Researcher: The target is a SUF system NifU family Fe-S cluster assembly protein from the Patescibacteria group.

Target sequence: MNIYQEKILDHYHKPHNYGEITNPTHAHSANNPTCGDKINITAIVKDNVITDLKFTGEGCAISQASASIVTDEIIGKTITEVMKIDHEKIIELLGVNVGMGRIRCALLGIQTIQKALKQKQS

Starting nanobody, numbered sequentially rather than by an antibody scheme: EVQLVESGGGLVQPGGSLRLSCAASGGTISDGGVGWFRQAPGKEREFVAAILIDLGVTAYADSVKGRFTISADNSKNTAYLQMNSLKPEDTAVYYCAKFLRGGRYDWGQGTLVTVSS

Co-folded model of the target and the binder:
């Protein structure tokens, strides 16, 4: 239950899909030197569909909340659908105006996910 | 751990105003969320207001919307709660909190606000 009635605060304080998947099919880790943020992605993809997705990370509120929000959006979608997610969709999902100095923080989650999905783990 | 010290509480008449301050030390508040909770005698602590400082995003409990305003001054590492149009039901100990991951908080010691004629 979102006691704050504010999506970003809730996702920052109590992130969804937080953790690490054991034996993932896809994984990637990235950082944003501008914010000092770090995001680690693990995922299970079956028949081109993301069936499970988790993240861990550190950093500013926007990067961590964005990753949480985006993981909720992505579970159940195909890799093809996820690769079409652009900057405008991320801003729409966040529901707030981010400045140019913070746009990289807001995009770290989706970019890390997209990189993870480009290559299956060996 | 960030240490939080509240100030600005006191006795005020209904309809009056107070401004609470939450000064932080041993860490910054600008990298995350900070907010205010309150606890009236015999009741559970309840959420009042919060701000995600880098984004300027605020949230308020329905009971205080339009009357209370949360803000922050990063140069002073301090958050504020401007309380206007105070009512007797606003009487409580007000606690500042820094929001931590996993649903945890760093808490201040509290400052008493009494609204009485």
């Amino acid at each position: 239950m979102n006691i704050y009635q504010e999506k970003i605060l809730d996702h920052y304080h109590k992130p969804h899909n937080y953790g690490e998947i054991t034996n993932p099919t896809h994984a990637h880790s990235a950082n944003n030197p501008t914010c000092g943020d770090k995001i680690n992605i693990t995922a299970i993809v079956k028949d081109n569909v993301i069936t499970d997705l988790k993240f861990t990370g550190e950093g500013c509120a926007i990067s961590q909340a964005s990753a949480s929000i985006v993981t909720d959006e992505i579970i159940g979608k195909t890799i093809t659908e996820v690769m079409k997610i652009d900057h405008e969709k991320i801003i729409e999902l966040l529901g707030v105006n981010v400045g140019m100095g913070r746009i990289r923080c807001a995009l770290l989650g989706i970019q890390t996910i997209q990189k993870a999905l480009k290559q299956k783990q060996s | 751990e960030v240490q939080l010290v509240e100030s600005g509480g006191g006795l005020v008449q209904p309809g009056g105003s107070l401004r609470l301050s939450c000064a932080a030390s041993g860490g910054t508040i600008s990298d995350g969320g900070v907010g205010w909770f309150r606890q009236a005698p015999g009741k559970e602590r309840e959420f009042v207001a919060a701000i995600l400082i880098d984004l300027g995003v605020t949230a308020y409990a329905d009971s205080v919307k339009g009357r209370f305003t949360i803000s922050a001054d990063n140069s002073k590492n301090t958050a504020y709660l401007q309380m206007n149009s105070l009512k007797p039901e606003d009487t409580a100990v007000y606690y500042c909190a820094k929001f931590l991951r996993g649903g945890r908080y760093d808490w201040g010691q509290g400052t008493l606000v009494t609204v009485s004629s």

Modeller: Every structure and outcome here comes from computed predictions, not from measurement.

Researcher: In the binder's CDR2, Leu55 rests against target Ile8 and Ile62. Would I regret ordering Leu55Ile?

Modeller: No, predicted binding improves, making this variant the current lead. Ile55 keeps target Ile62 and trades Ile8 for Arg102. Branching nearer the backbone may fit this largely hydrophobic patch better.

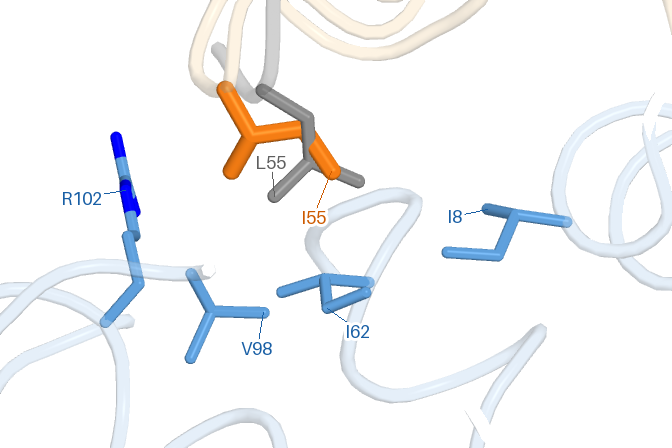
Leu55Ile, with the old side chain gray, the new one orange, and target Ile8, Ile62, Val98 and Arg102 blue. In every panel, a dashed line is a polar contact in that particular model; the discussion ignores those that don't recur across predictions.

Researcher: Binder Leu52, also in CDR2, sits among target Ile8, Leu9, Tyr12 and Ala61. Would Leu52Trp give me a better binder?

Modeller: No, a far worse one is predicted. No reliable pose emerges, but the indole is probably too bulky for this nook between helices.

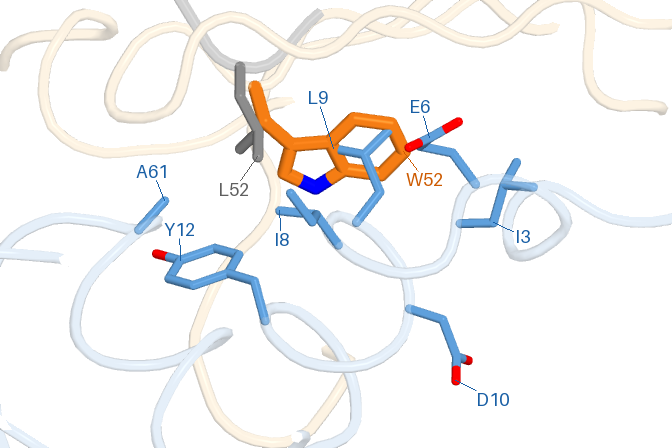
Leu52Trp overlaid on the earlier pose, near target Ile8, Leu9, Tyr12 and Ala61.

Researcher: I'm thinking about Leu52Phe in that same nook, plus Thr58Pro at a CDR2 position with no steady target contact. Worth it?

Modeller: Probably not; binding is predicted to fall sharply, and the binder's placement is uncertain. The ring could crowd the nook or proline could distort the backbone, but their effects can't be separated.

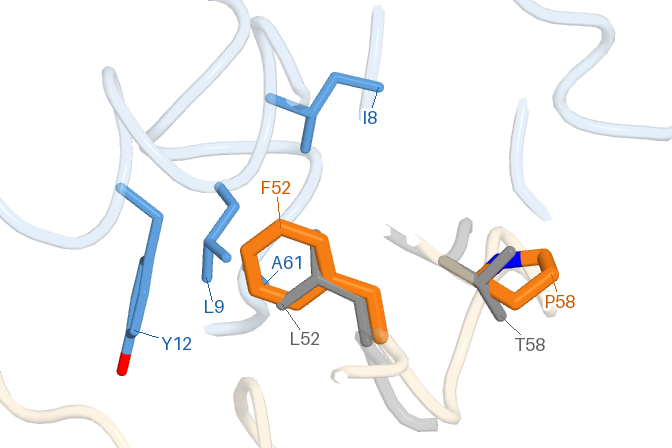
Leu52Phe and Thr58Pro, with target Ile8, Leu9, Tyr12 and Ala61.

Researcher: Gly32 in CDR1 grazes target Tyr12 and Ala61. Suppose Gly32Tyr goes in. What happens to binding?

Modeller: It is expected to weaken. The modelled complex is unreliable, though there may simply be too little room for a ring.

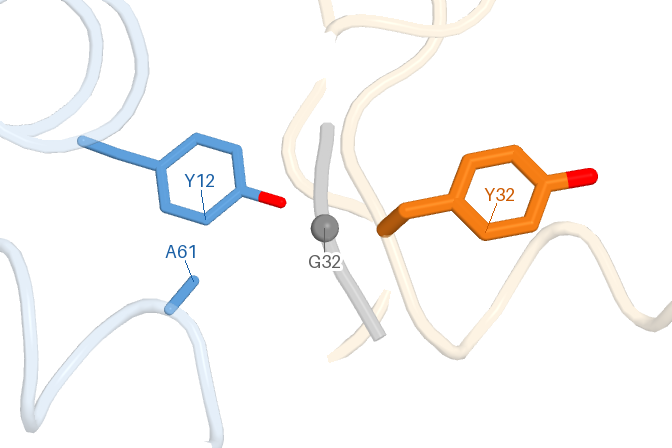
Gly32Tyr, with target Tyr12 and Ala61.

Researcher: Binder Thr58 has no consistent partner on the target. Is Thr58Ile alone something I'd regret?

Modeller: Probably; predicted binding gets worse. There is no dependable pose, and the contacts don't explain the loss.

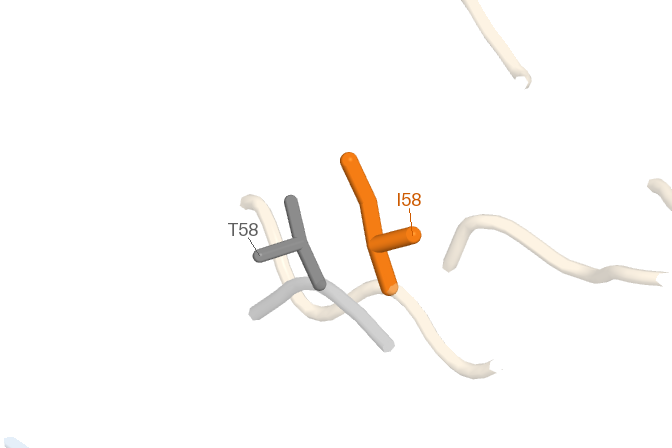
Thr58Ile, with no target residue close enough to draw.

Researcher: Back to binder Leu52, against target Ile8, Leu9, Tyr12 and Ala61. Would Leu52His beat the current lead?

Modeller: No, it is predicted to bind far worse, with no settled pose. Every variant with a ring here fares badly, suggesting that the nook suits a flexible aliphatic side chain.

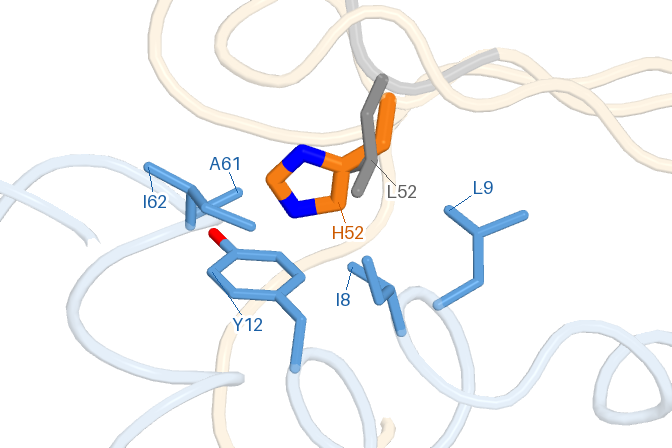
Leu52His overlaid on the earlier pose, near target Ile8, Leu9, Tyr12, Ala61 and Ile62.

Researcher: Arg104 in CDR3 only brushes target His13. Is Arg104Thr worth it?

Modeller: Not for binding; little change is expected, so arginine stays. Threonine brushes the same histidine, and neither side chain seems to contribute much.

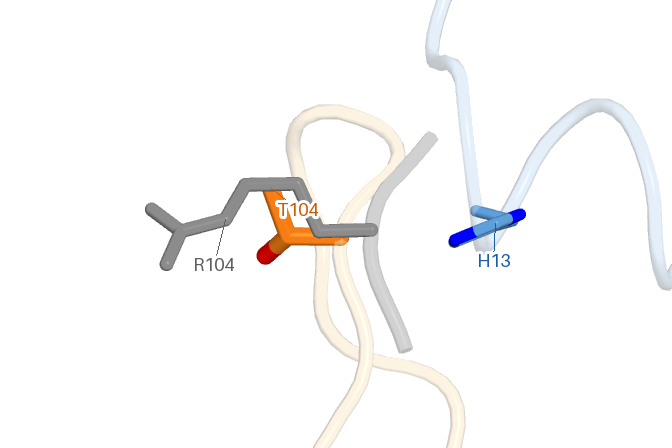
Arg104Thr, with target His13.

Researcher: Suppose Gly32Ser replaces the binder glycine that skims target Tyr12 and Ala61. What happens?

Modeller: Predicted binding hardly moves, and the current lead keeps glycine. Ser32 leans on target Tyr12, and binder Ala59 picks up target Glu6. A small side chain apparently fits where tyrosine doesn't.

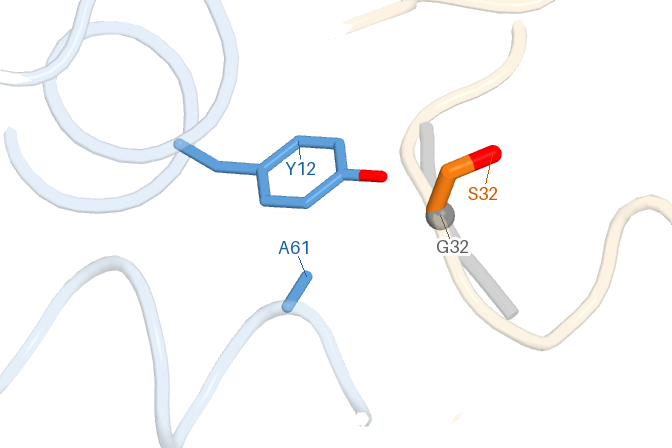
Gly32Ser, with target Tyr12 and Ala61.

Researcher: Tyr105 in CDR3 lies against target His13 and hydrogen-bonds to it. Would I regret Tyr105Phe?

Modeller: Not really; computed binding is about the same, though the mutation isn't kept. Phe105 retains the packing without the hydrogen bond. Binder Phe47 and Ala59 gain contact with target Tyr4 and Glu6, respectively, and binder Asp62 hydrogen-bonds to target Gln5. The hydroxyl may be dispensable, or those gains may offset its loss.

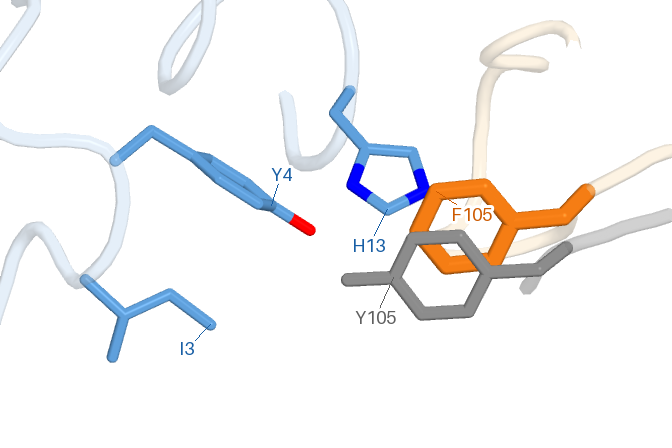
Tyr105Phe, with target Ile3, Tyr4 and His13.

Researcher: Gly103 in CDR3 shares a backbone-to-backbone hydrogen bond with target His13. Would ordering Gly103Pro get me a better binder?

Modeller: No, the prediction is a much worse one that can't be placed reliably. Proline lacks an amide hydrogen and restricts the backbone, either of which could disrupt that pairing.

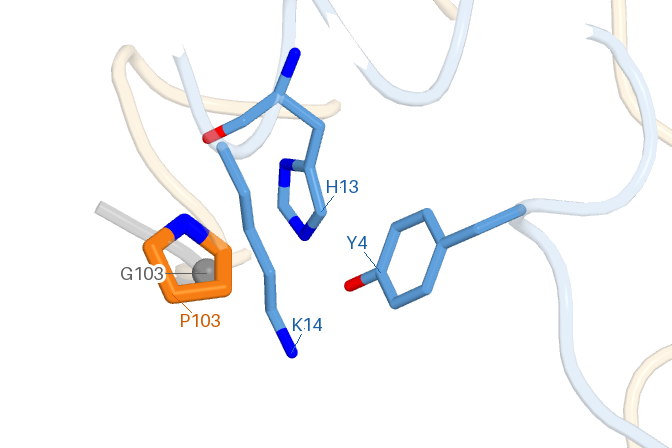
Gly103Pro overlaid on the earlier pose, near target Tyr4, His13 and Lys14.

Researcher: I'm considering Tyr105Trp, replacing the binder ring that contacts and hydrogen-bonds to target His13. Worth it?

Modeller: Probably not; a steep drop in binding is predicted. The pose is uncertain, but since phenylalanine is tolerated, the larger double ring likely exceeds the space available.

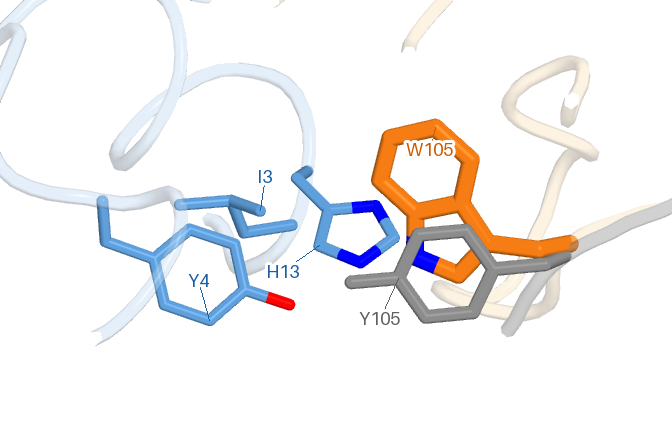
Tyr105Trp overlaid on the earlier pose, near target Ile3, Tyr4 and His13.

Researcher: Asp54 in CDR2 touches target Arg102, while Arg101 in CDR3 hydrogen-bonds to target Tyr18, Gln64 and the Gly57 backbone. Suppose Asp54Glu and Arg101Asn go in together?

Modeller: Little change is expected, so neither is carried forward. Glu54 adds a salt bridge to target Arg102. Asn101 hydrogen-bonds to target Tyr12 and the Gly59 backbone, and touches Glu58 and Gln64. Binder Val57 gains target Leu9, but binder Gly103 loses its bond to target His13. These exchanges may cancel out.

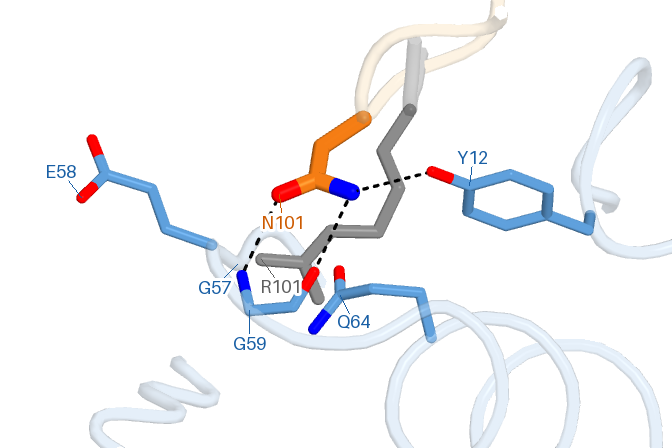
Arg101Asn, with the old binder overlaid on the new pose, near target Tyr12, Gly57, Glu58, Gly59 and Gln64.

Researcher: Gly102 in CDR3 also pairs its backbone with that of target His13. Is Gly102Leu an order I'd regret?

Modeller: No, modelled binding improves, and this becomes the current lead. Leu102 preserves the hydrogen bond and reaches target Pro15 and Tyr18, while binder Phe47 and Phe99 gain contact with target Tyr4. Covering those loop rings with a nonpolar side chain plausibly helps.

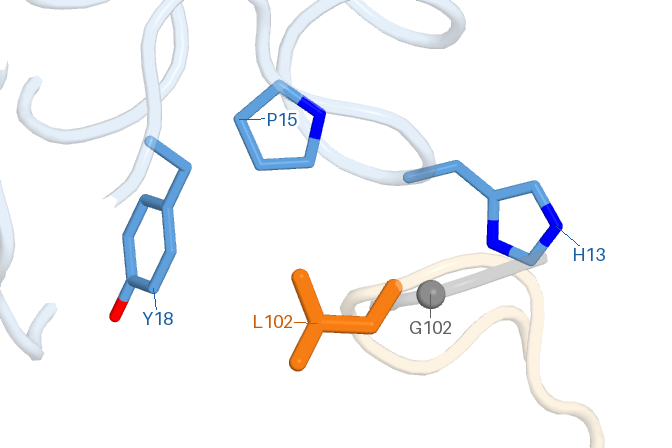
Gly102Leu, with target His13, Pro15 and Tyr18.

Researcher: Leu100 in CDR3 hydrogen-bonds through its backbone to target His13. Would Leu100Ile give me a better binder than I have now?

Modeller: No, a far worse one is expected, with no trustworthy pose. The contacts offer no clear explanation, although branching beside the backbone might bend the loop out of register.

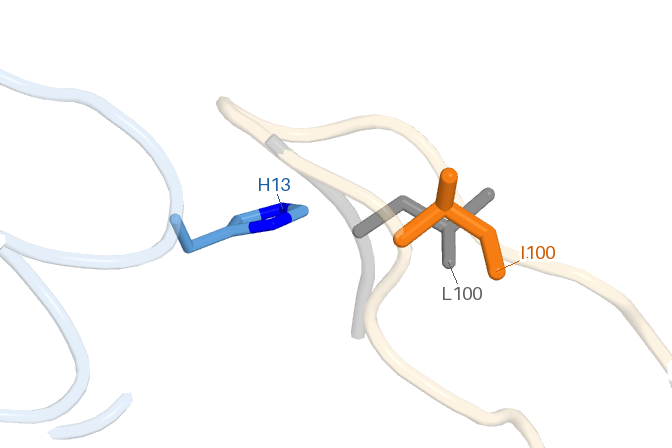
Leu100Ile overlaid on the earlier pose, near target His13.

Researcher: Binder Asp54 now forms a salt bridge with target Arg102, and binder Arg101 touches target Tyr12 and hydrogen-bonds to Gln64. Are Asp54Val and Arg101Met together worth it?

Modeller: Probably, yes. A gain is predicted, and both enter the current lead. Val54 sits against target Ile62 and Arg102, while Met101 lies among target Tyr12, Pro15, Tyr18 and Gln64. Nonpolar packing seems to outweigh the lost polar bonds, but neither mutation can be credited alone.

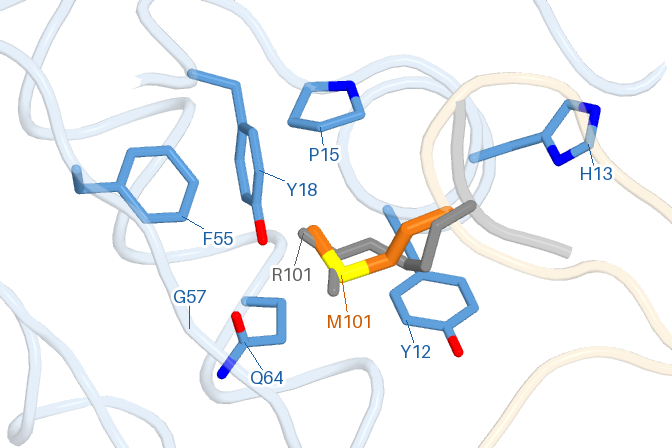
Arg101Met, with target Tyr12, Pro15, Tyr18, Phe55 and Gln64.

Researcher: Gly33 in CDR1 has only glancing contact with target Leu9 and Tyr12. Suppose Gly33Val is introduced. How does binding respond?

Modeller: It is predicted to improve, so valine joins the current lead. Val33 settles against both target residues, probably filling a gap beside their helix. Binder Val57 also gains target Leu9, and the backbone of binder Phe99 hydrogen-bonds to target Tyr12.

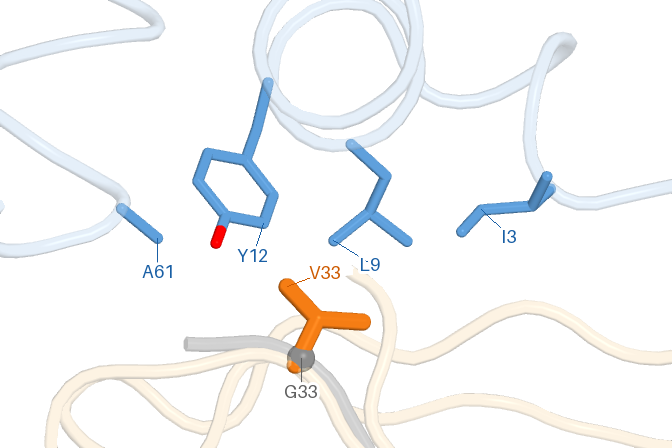
Gly33Val, with target Ile3, Leu9, Tyr12 and Ala61.

Researcher: Asp31 in CDR1 touches target Cys60 and bonds backbone to backbone with target Ala61. Would I regret Asp31Gln?

Modeller: Not really; predicted binding is essentially unchanged, and aspartate stays. Gln31 keeps both contacts and adds a hydrogen bond to target Arg102, while binder Ile55 loses target Val96. The backbone may matter more here than the side chain.

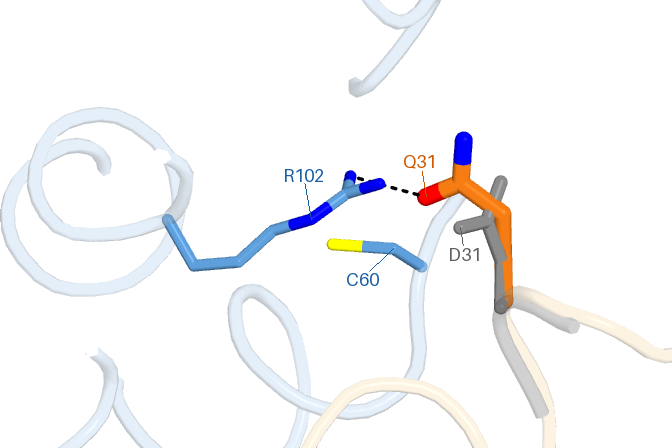
Asp31Gln, with target Cys60 and Arg102.

Researcher: Which design comes out best overall?

Modeller: The one carrying Gly33Val, Asp54Val, Leu55Ile, Arg101Met and Gly102Leu. It is predicted to bind far better than the starting nanobody, with a confidently modelled interface.

Its sequence: EVQLVESGGGLVQPGGSLRLSCAASGGTISDGVVGWFRQAPGKEREFVAAILIVIGVTAYADSVKGRFTISADNSKNTAYLQMNSLKPEDTAVYYCAKFLMLGRYDWGQGTLVTVSS

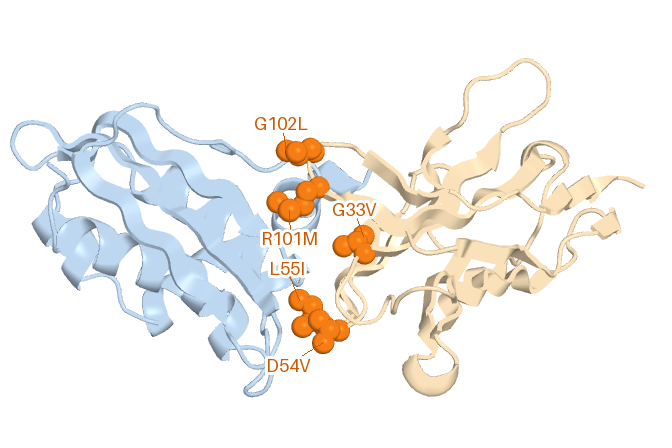
The final complex, with the target pale blue, the binder pale orange and side chains that differ from the start as orange spheres.

Researcher: So what does this target want from a binder?

Modeller: The predictions favor moderately sized nonpolar side chains around a set of backbone hydrogen bonds. Binder positions 100, 102 and 103 hold target His13 through their backbones, with tyrosine or phenylalanine alongside at 105. Binder Met101 and Leu102 cover target Pro15 and Tyr18. Binder Val33, Leu52 and Val57 line the target helix carrying Ile8, Leu9 and Tyr12, while binder Val54 and Ile55 meet target Ile62. The support for Val54 and Met101 applies only to the pair.

Variants offering new polar contacts bring no clear predicted gain. In the binder, the predictions argue against rings at 52, tyrosine at 32, tryptophan at 105, proline at 103 and isoleucine at 58 or 100. They favor added hydrophobic bulk only where it appears to fit the available space and leave the CDR3 backbone paired with the target.